Tuning a minibinder against a restriction endonuclease subunit S

The target is a restriction endonuclease subunit S from Faecalibaculum rodentium, or possibly one domain of it. The site consists mainly of two helical stretches and nearby loops, with hydrophobic side chains at the center and charged ones at the rim. All structures and outcomes here come from computer prediction, and none has been measured.

Target sequence: MEYPVRKLNELVTFRREVANCHKATIYDYISTENMLSDRGGVVEATNVPAKGKVKIFNKGDILISNIRPYFKKILKAKFDGYCSSDVLVLTPVSLSDEDYLYGVLSADTFFDYVTKTSKGTKMPRGDIDAIRNYSVPWPDHEMRTFIGEVYSTIDKKLDANKLINKNLAEFNFTGEKLREQ

Starting minibinder, 70 residues: MIEIPVVVMLKKKDGKKEYYKLLLFFVNIPEDVDYEDVKKELEKEFENVVSVDLLDSHKSFGNWIDKLFS

Predicted starting complex, target first:
């Protein structure tokens, strides 16, 4: 399929706002360590920085680990919080395109590009100037909206499954403990 | 049975112009069924199928995006 393209730096703002690290908690801090590979999301942090500054992100921002990009650590934030300087914070210029942009940036083609243009050998880091110049497929608004709907359909389905599984596990554990006595 | 989001791409004609149509829907399938068999059955339900994609994760979504824009 043929399509126009736009550079990533036209479609998102690379946020650089910082706050004192004392504002972060293990519940709202994201680093490359607690992001999961292969678009797996995030788990609770085990610690937060003791001193210095942390970056700020808001719900809807796209967070990308900028270390070892072949791990493909990316998420669309579901809450406001703080993150390490090794996490890129991309705010969509148009809120109607945040699911579409997550989709494109979650694809292997993007991470292959970031890996090929990265700097360093033991711990490659994405080249921010190269990332800003990444060519994003930019079909018409209707198609971008449809693609975003595909994402939201998948994401809602995955959230529902997690809730059901969690509730079932907790119930069974409590009942069996009481009986073994 | 599990419920899986599916995208089907069809190739269509309107006079001289060719275009593509994307359909998003759910299928309910047995848990032990091979996804390739499901794709083959869905291909029989539509005319001029370009692709059938069963999208059960963020990873499969990213793969579908790459395929779509290849």
């Amino acid at each position: 399929m043929e399509y126009p393209v736009r550079k990533l730096n036209e479609l998102v703002t690379f946020r650089r706002e910082v706050a004192n690290c004392h504002k972060a908690t293990i519940y709202d801090y994201i680093s490359t360590e607690n992001m999961l590979s292969d678009r797996g999301g995030v788990v609770e942090a085990t610690n937060v920085p003791a001193k210095g500054k942390v970056k700020i992100f808001n719900k809807g921002d796209i967070l990308i680990s900028n270390i070892r990009p072949y791990f493909k650590k990316i998420l669309k934030a579901k809450f406001d919080g703080y993150c390490s300087s090794d996490v890129l914070v991309l705010t969509p210029v148009s809120l109607s395109d945040e699911d579409y942009l997550y989709g494109v940036l979650s694809a292997d083609t993007f991470f292959d590009y970031v890996t090929k243009t990265s700097k360093g050998t033991k711990m490659p880091r994405g080249d921010i100037d190269a990332i800003r110049n990444y060519s994003v497929p930019w079909p018409d608004h209707e198609m971008r909206t449809f693609i975003g709907e595909v994402y939201s359909t998948i994401d809602k389905k995955l959230d529902a499954n997690k809730l059901i599984n969690k509730n079932l596990a907790e119930f069974n554990f409590t009942g069996e403990k009481l009986r073994e006595q | 049975m599990i419920e899986i989001p599916v995208v089907v791409m069809l190739k269509k004609k309107d006079g001289k112009k060719e275009y593509y149509k994307l359909l998003l829907f759910f299928v309910n399938i047995p848990e032990d069924v091979d996804y390739e068999d499901v794709k083959k059955e869905l291909e029989k339900e539509f005319e001029n199928v370009v692709s059938v994609d069963l999208l059960d994760s963020h990873k499969s979504f990213g793969n579908w995006i790459d395929k779509l824009f290849s």

The binder lays its three strands along the target helix spanning Met143 to Leu158, while its second helix reaches across to the stretch from Tyr100 to Thr109. Each round is compared with the parent sequence, meaning the best design so far. Substitutions always refer to the binder.

1. L23I and S57I alter a second-strand leucine that grazes target Phe146 and a loop serine that brushes target Ile154 and Leu158. The pair comes out behind in the prediction and is dropped. No reliable pose emerges, and the two effects cannot be separated.

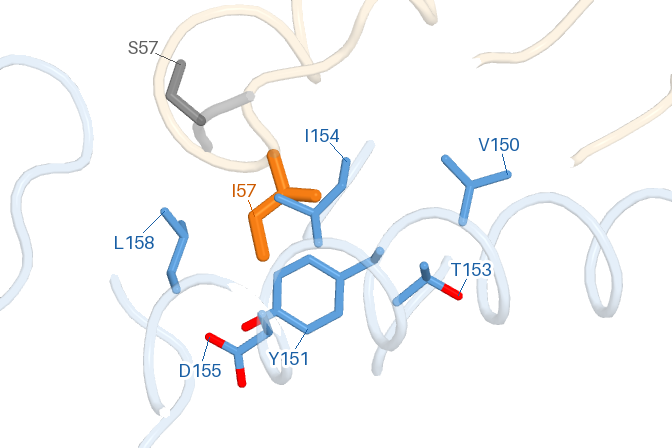
S57I laid onto the parent's pose near target Ile154 and Leu158, with the old side chain gray, the new one orange and target residues blue. These views use one predicted model apiece and draw its polar contacts as dashes; the text follows the consensus of the predictions, so the two can differ.

2. D66E lengthens a second-helix aspartate that sits against target Ala107, Asp108 and Thr109, hydrogen bonding to Thr109 and the backbone of the last two. The variant is less likely to bind, by the model, so the aspartate stays. Its placement is uncertain, but the extra methylene may fit poorly so close to the backbone and to Asp108's like charge.

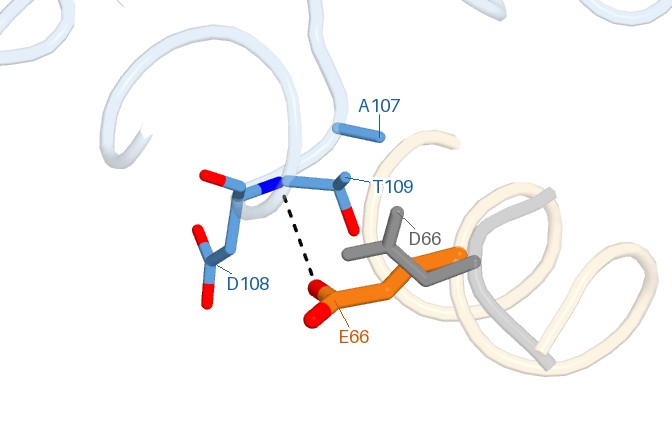
D66E beside target Ala107, Asp108 and Thr109.

3. F69L replaces the ring near the end of that helix, which nestles among target Tyr3, Tyr100, Pro137, Pro139 and Ile147. Leucine comes out behind in the prediction and is discarded. The model cannot dock it convincingly; a smaller, branched side chain probably underfills this aromatic, proline-lined pocket.

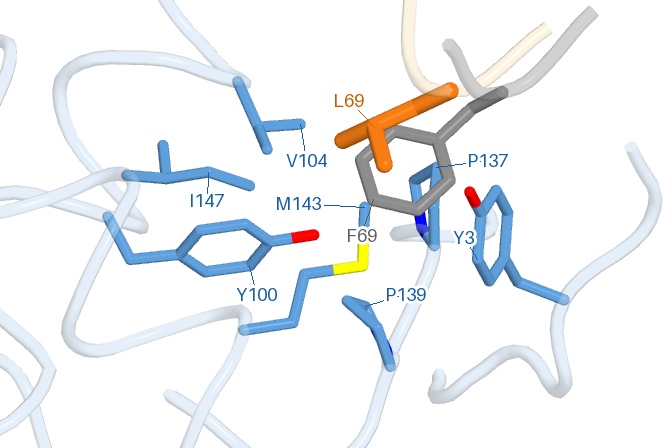
F69L among target Tyr3, Tyr100, Pro137, Pro139 and Ile147.

4. L68D and F69Y add a hydroxyl to the same ring and put a charge in place of the neighboring leucine, which contacts target Met1, Met143 and Ile147. By the model, this combination is less likely to bind, and neither is kept. There is no trustworthy pose. Both bring polar groups to a greasy surface, so either could be responsible.

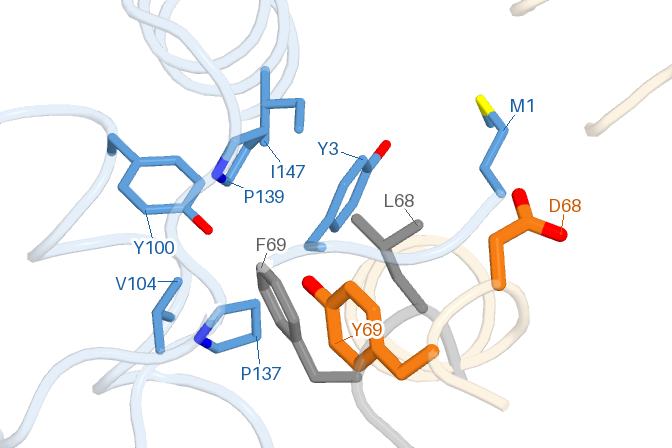
L68D and F69Y with target Met1, Tyr3, Tyr100 and Ile147.

5. F61H accompanies a repeat of F69L. Binder Phe61, on the second helix, lies between the target helices against Gly103, Ile147, Val150, Tyr151 and Ile154. The prediction puts the pair behind, and the parent sequence stands. No dependable complex forms. Burying a polar imidazole could be costly, but F69L already loses alone, so the histidine's share is unknown.

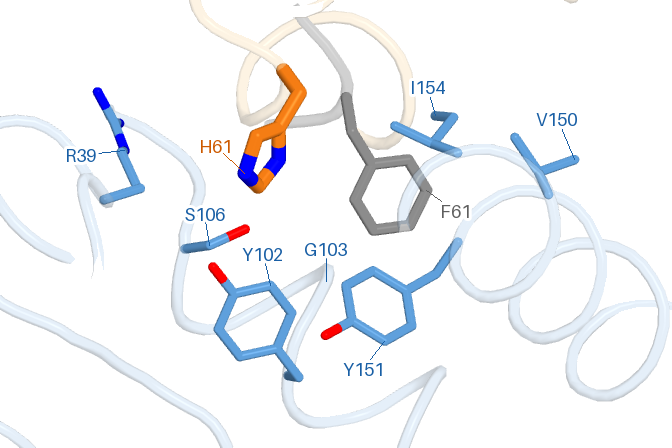
F61H laid onto the parent's pose near target Gly103, Val150, Tyr151 and Ile154.

6. G62V adds a side chain where the second helix only skims target Ser106 and Ala107. It comes out about level in the prediction, and glycine remains. Valine reaches target Arg39 and Ser106, but binder His58 loses its hydrogen bond to target Tyr102, and other packing contacts are traded. The gains and losses may simply cancel.

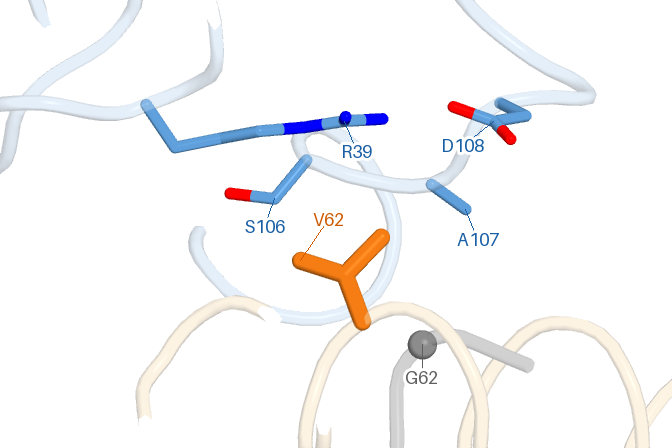
G62V near target Arg39, Ser106 and Ala107.

7. K21H and N28T change two second-strand residues, neither in regular contact with the target. Together they come out far ahead in the prediction and give the new parent sequence. The contacts do not explain this: neither new residue touches the target consistently, and the bond from binder His58 to target Tyr102 disappears. An effect on the binder's own fold is possible, and neither substitution can be credited alone.

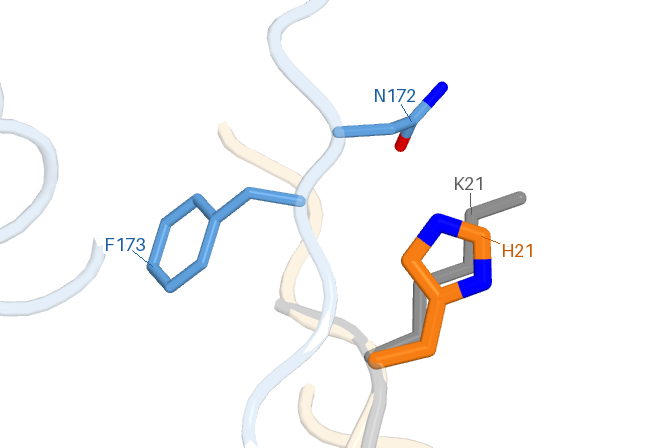
K21H near target Asn172 and Phe173, with the old binder laid onto the new pose.

8. L55D puts a carboxylate on the third strand, where leucine rests on target Ile154. The result is much less likely to bind, by the model, and is set aside. With no credible pose to inspect, I can only infer that a charge is unwelcome against this hydrocarbon surface.

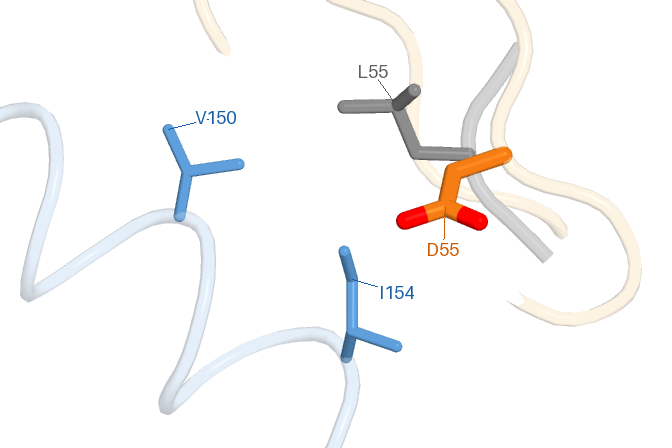
L55D laid onto the parent's pose beside target Val150 and Ile154.

9. L22E swaps the second-strand leucine that covers target Met143 and Phe146. Glutamate falls far behind in the prediction and is not retained. The binder shifts, and Glu22 gives up that packing for a main-chain hydrogen bond with target Phe173. Binder Val7 also leaves target Val150, and binder Glu3 loses its salt bridge to target Lys157. The hydrophobic patch apparently cannot accommodate the charge.

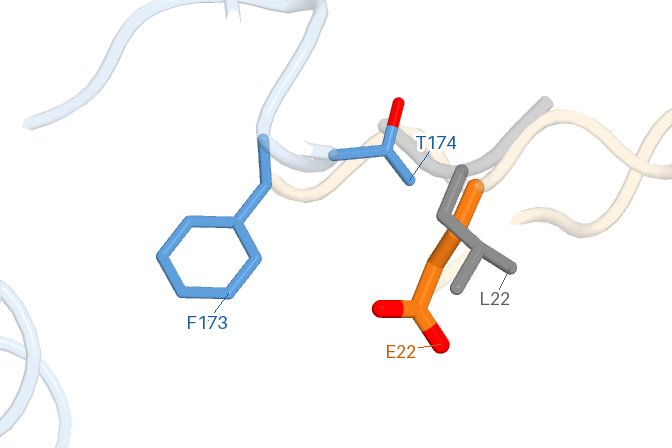
L22E near target Phe173 and Thr174, with the old binder laid onto the new pose.

10. L22F places an aromatic ring at that same contact with target Met143 and Phe146. This variant is more likely to bind, by the model, and becomes the parent sequence. The pose moves, yet Phe22 keeps both partners. Its broader nonpolar face probably covers them better than leucine does.

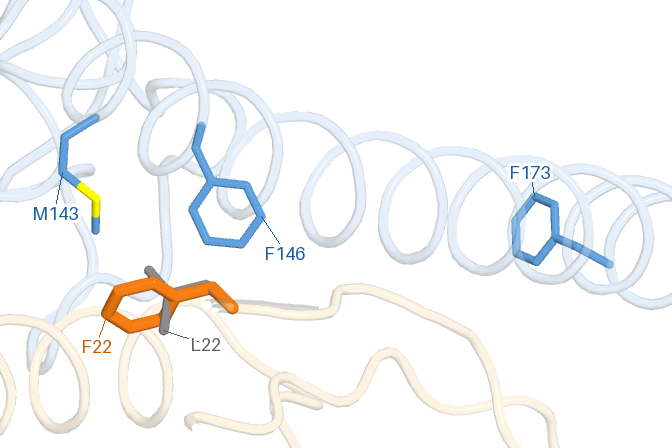
L22F with target Met143, Phe146 and Phe173.

11. L68E alters the second-helix leucine now lying against target Met1 and Ile147. In the prediction it comes out far behind, so leucine is kept. Glutamate merely brushes target Met1 and Tyr3, and its neighbors loosen too: binder Asp66 and Phe69 lose backbone hydrogen bonds to target Asp108 and Tyr3, respectively. The leucine seems to hold this end of the helix down.

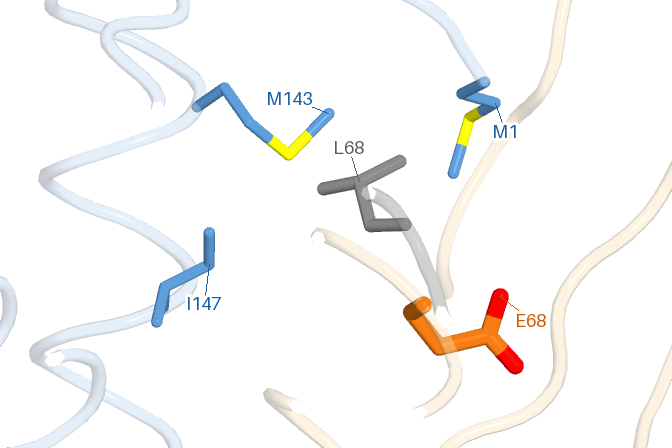
L68E beside target Met1, Met143 and Ile147.

12. D66A removes the carboxylate that hydrogen bonds at target Asp108 and Thr109. It is about as likely to bind, by the model, and the parent sequence is unchanged. Alanine makes only glancing contact with target Ala107 and Thr109. Those hydrogen bonds therefore look dispensable, perhaps because relieving the repulsion from Asp108 offsets their loss.

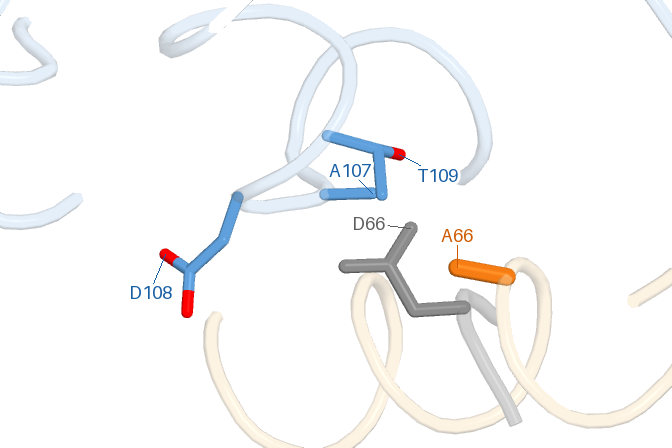
D66A beside target Ala107, Asp108 and Thr109.

13. F69I revisits the ring enclosed by target Met1, Tyr3, Tyr100, Pro137, Pro139 and Ile147. Isoleucine comes out behind in the prediction and goes no further. It keeps Tyr3 and Pro137 and picks up Val104, but loses the other four and the backbone bond to Tyr3. As with leucine, hydrophobicity seems insufficient without the ring's size and shape.

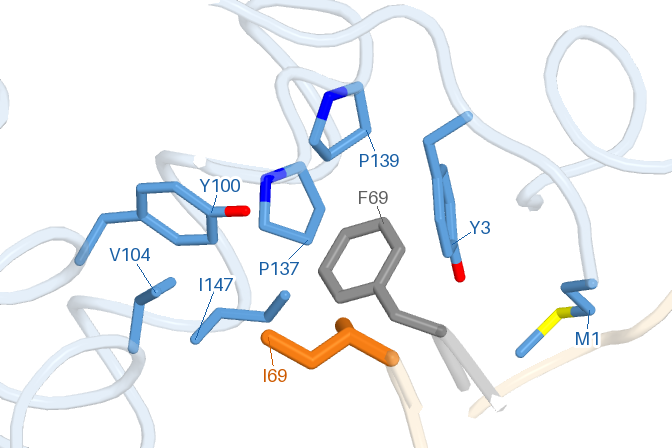
F69I among target Tyr3, Tyr100, Val104, Pro137 and Pro139.

14. D66Y brings a bulky ring to the aspartate's place against target Ala107, Asp108 and Thr109. By the model it is less likely to bind, and it is dropped. Tyrosine reaches target Val104 and Pro137 and hydrogen bonds to Tyr134, but the pose shifts, and binder Ile65, Leu68 and Phe69 each lose a packing partner. Taken with glutamate and alanine, this suggests the position suits short side chains.

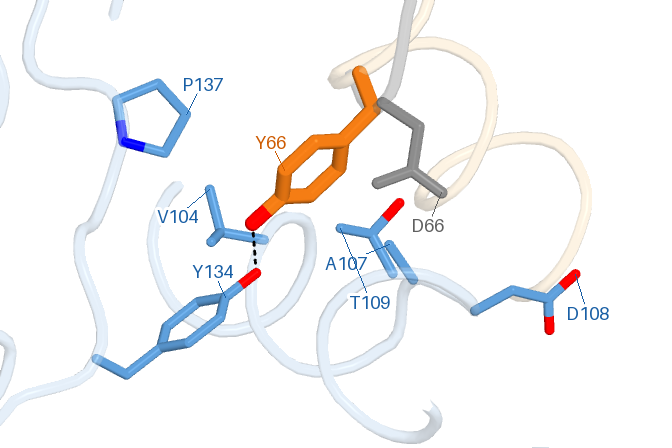
D66Y with target Val104, Ala107, Thr109, Tyr134 and Pro137.

15. G62A adds a single methyl to the glycine that skims target Ser106 and Ala107. Alanine comes out ahead in the prediction and joins the parent sequence. It contacts target Arg39 and Ser106, and binder Lys59 gains a salt bridge to target Asp38, although binder Asp66 no longer packs against target Thr109. Valine reached the same two residues in an earlier parent without benefit, so alanine's smaller size and stronger helix preference may be the difference.

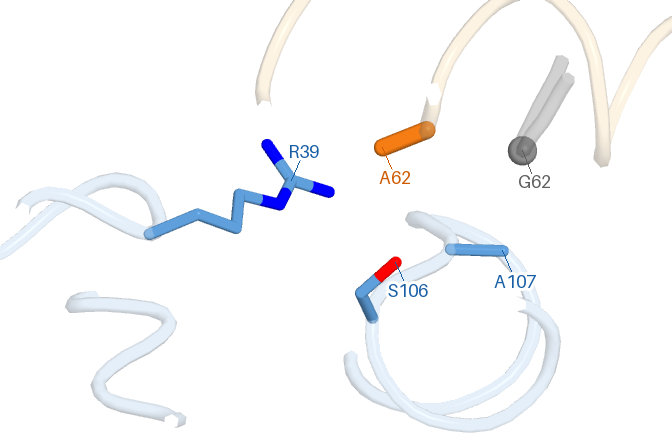
G62A near target Arg39, Ser106 and Ala107.

16. K59R exchanges the second-helix lysine paired with target Asp38 for another base. The prediction shows no real difference, and lysine stays. Arginine preserves both the packing and the salt bridge, so either positive group appears to serve.

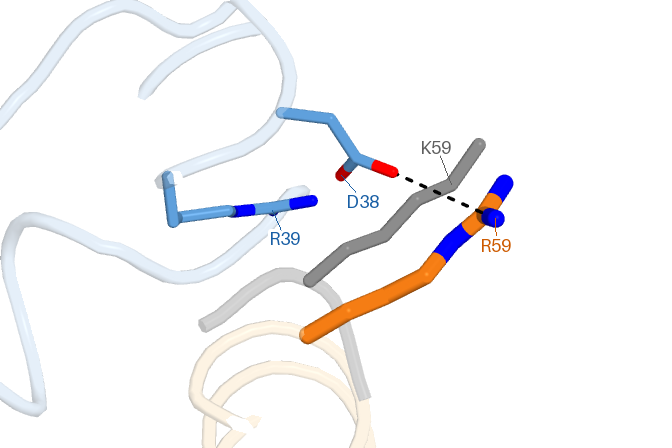
K59R beside target Asp38 and Arg39.

17. H58Q replaces the second-helix histidine that leans on target Tyr151 and Leu158 and hydrogen bonds to Asp155. It comes out roughly even in the prediction and is not adopted. Glutamine keeps the packing without the hydrogen bond, which suggests that bond contributes little.

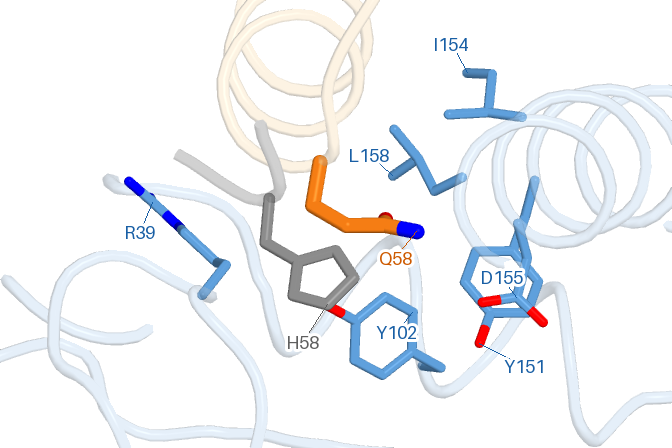
H58Q with target Tyr151, Asp155 and Leu158.

The best design is the parent sequence from round 15, carrying K21H, L22F, N28T and G62A. By the model it is far more likely to bind than the starting design, and its interface is confidently predicted. In this complex binder His21 hydrogen bonds to target Glu170, a contact that was not steady when the histidine first appeared.

Final sequence: MIEIPVVVMLKKKDGKKEYYHFLLFFVTIPEDVDYEDVKKELEKEFENVVSVDLLDSHKSFANWIDKLFS

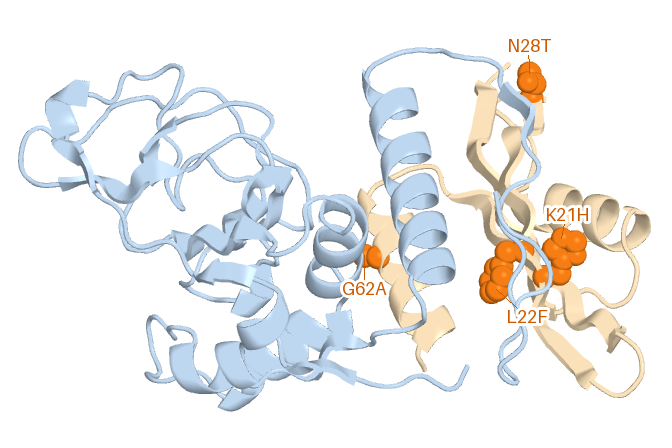
The whole final complex, with the target pale blue, the binder pale orange and side chains that differ from the start as orange spheres.

Against this target, the predictions favor continuous hydrophobic cover over Met143, Phe146, Ile147, Val150 and Ile154. On the binder that means phenylalanine at 22 and leucine at 55 and 68; an acidic residue introduced alone at any of these carries a large predicted penalty. Binder Phe69 suits the pocket around target Tyr3 and Pro137 better than leucine or isoleucine. Binder Val7, Leu24, Phe61, Trp64 and Ile65 complete the modelled core, though none is tested alone.

At the rim, the predictions favor alanine at binder position 62 and a short side chain at 66, avoiding glutamate and tyrosine there. Lysine or arginine serves at 59, and histidine or glutamine at 58. His21 and Thr28 are best kept together, since their large predicted benefit remains unexplained.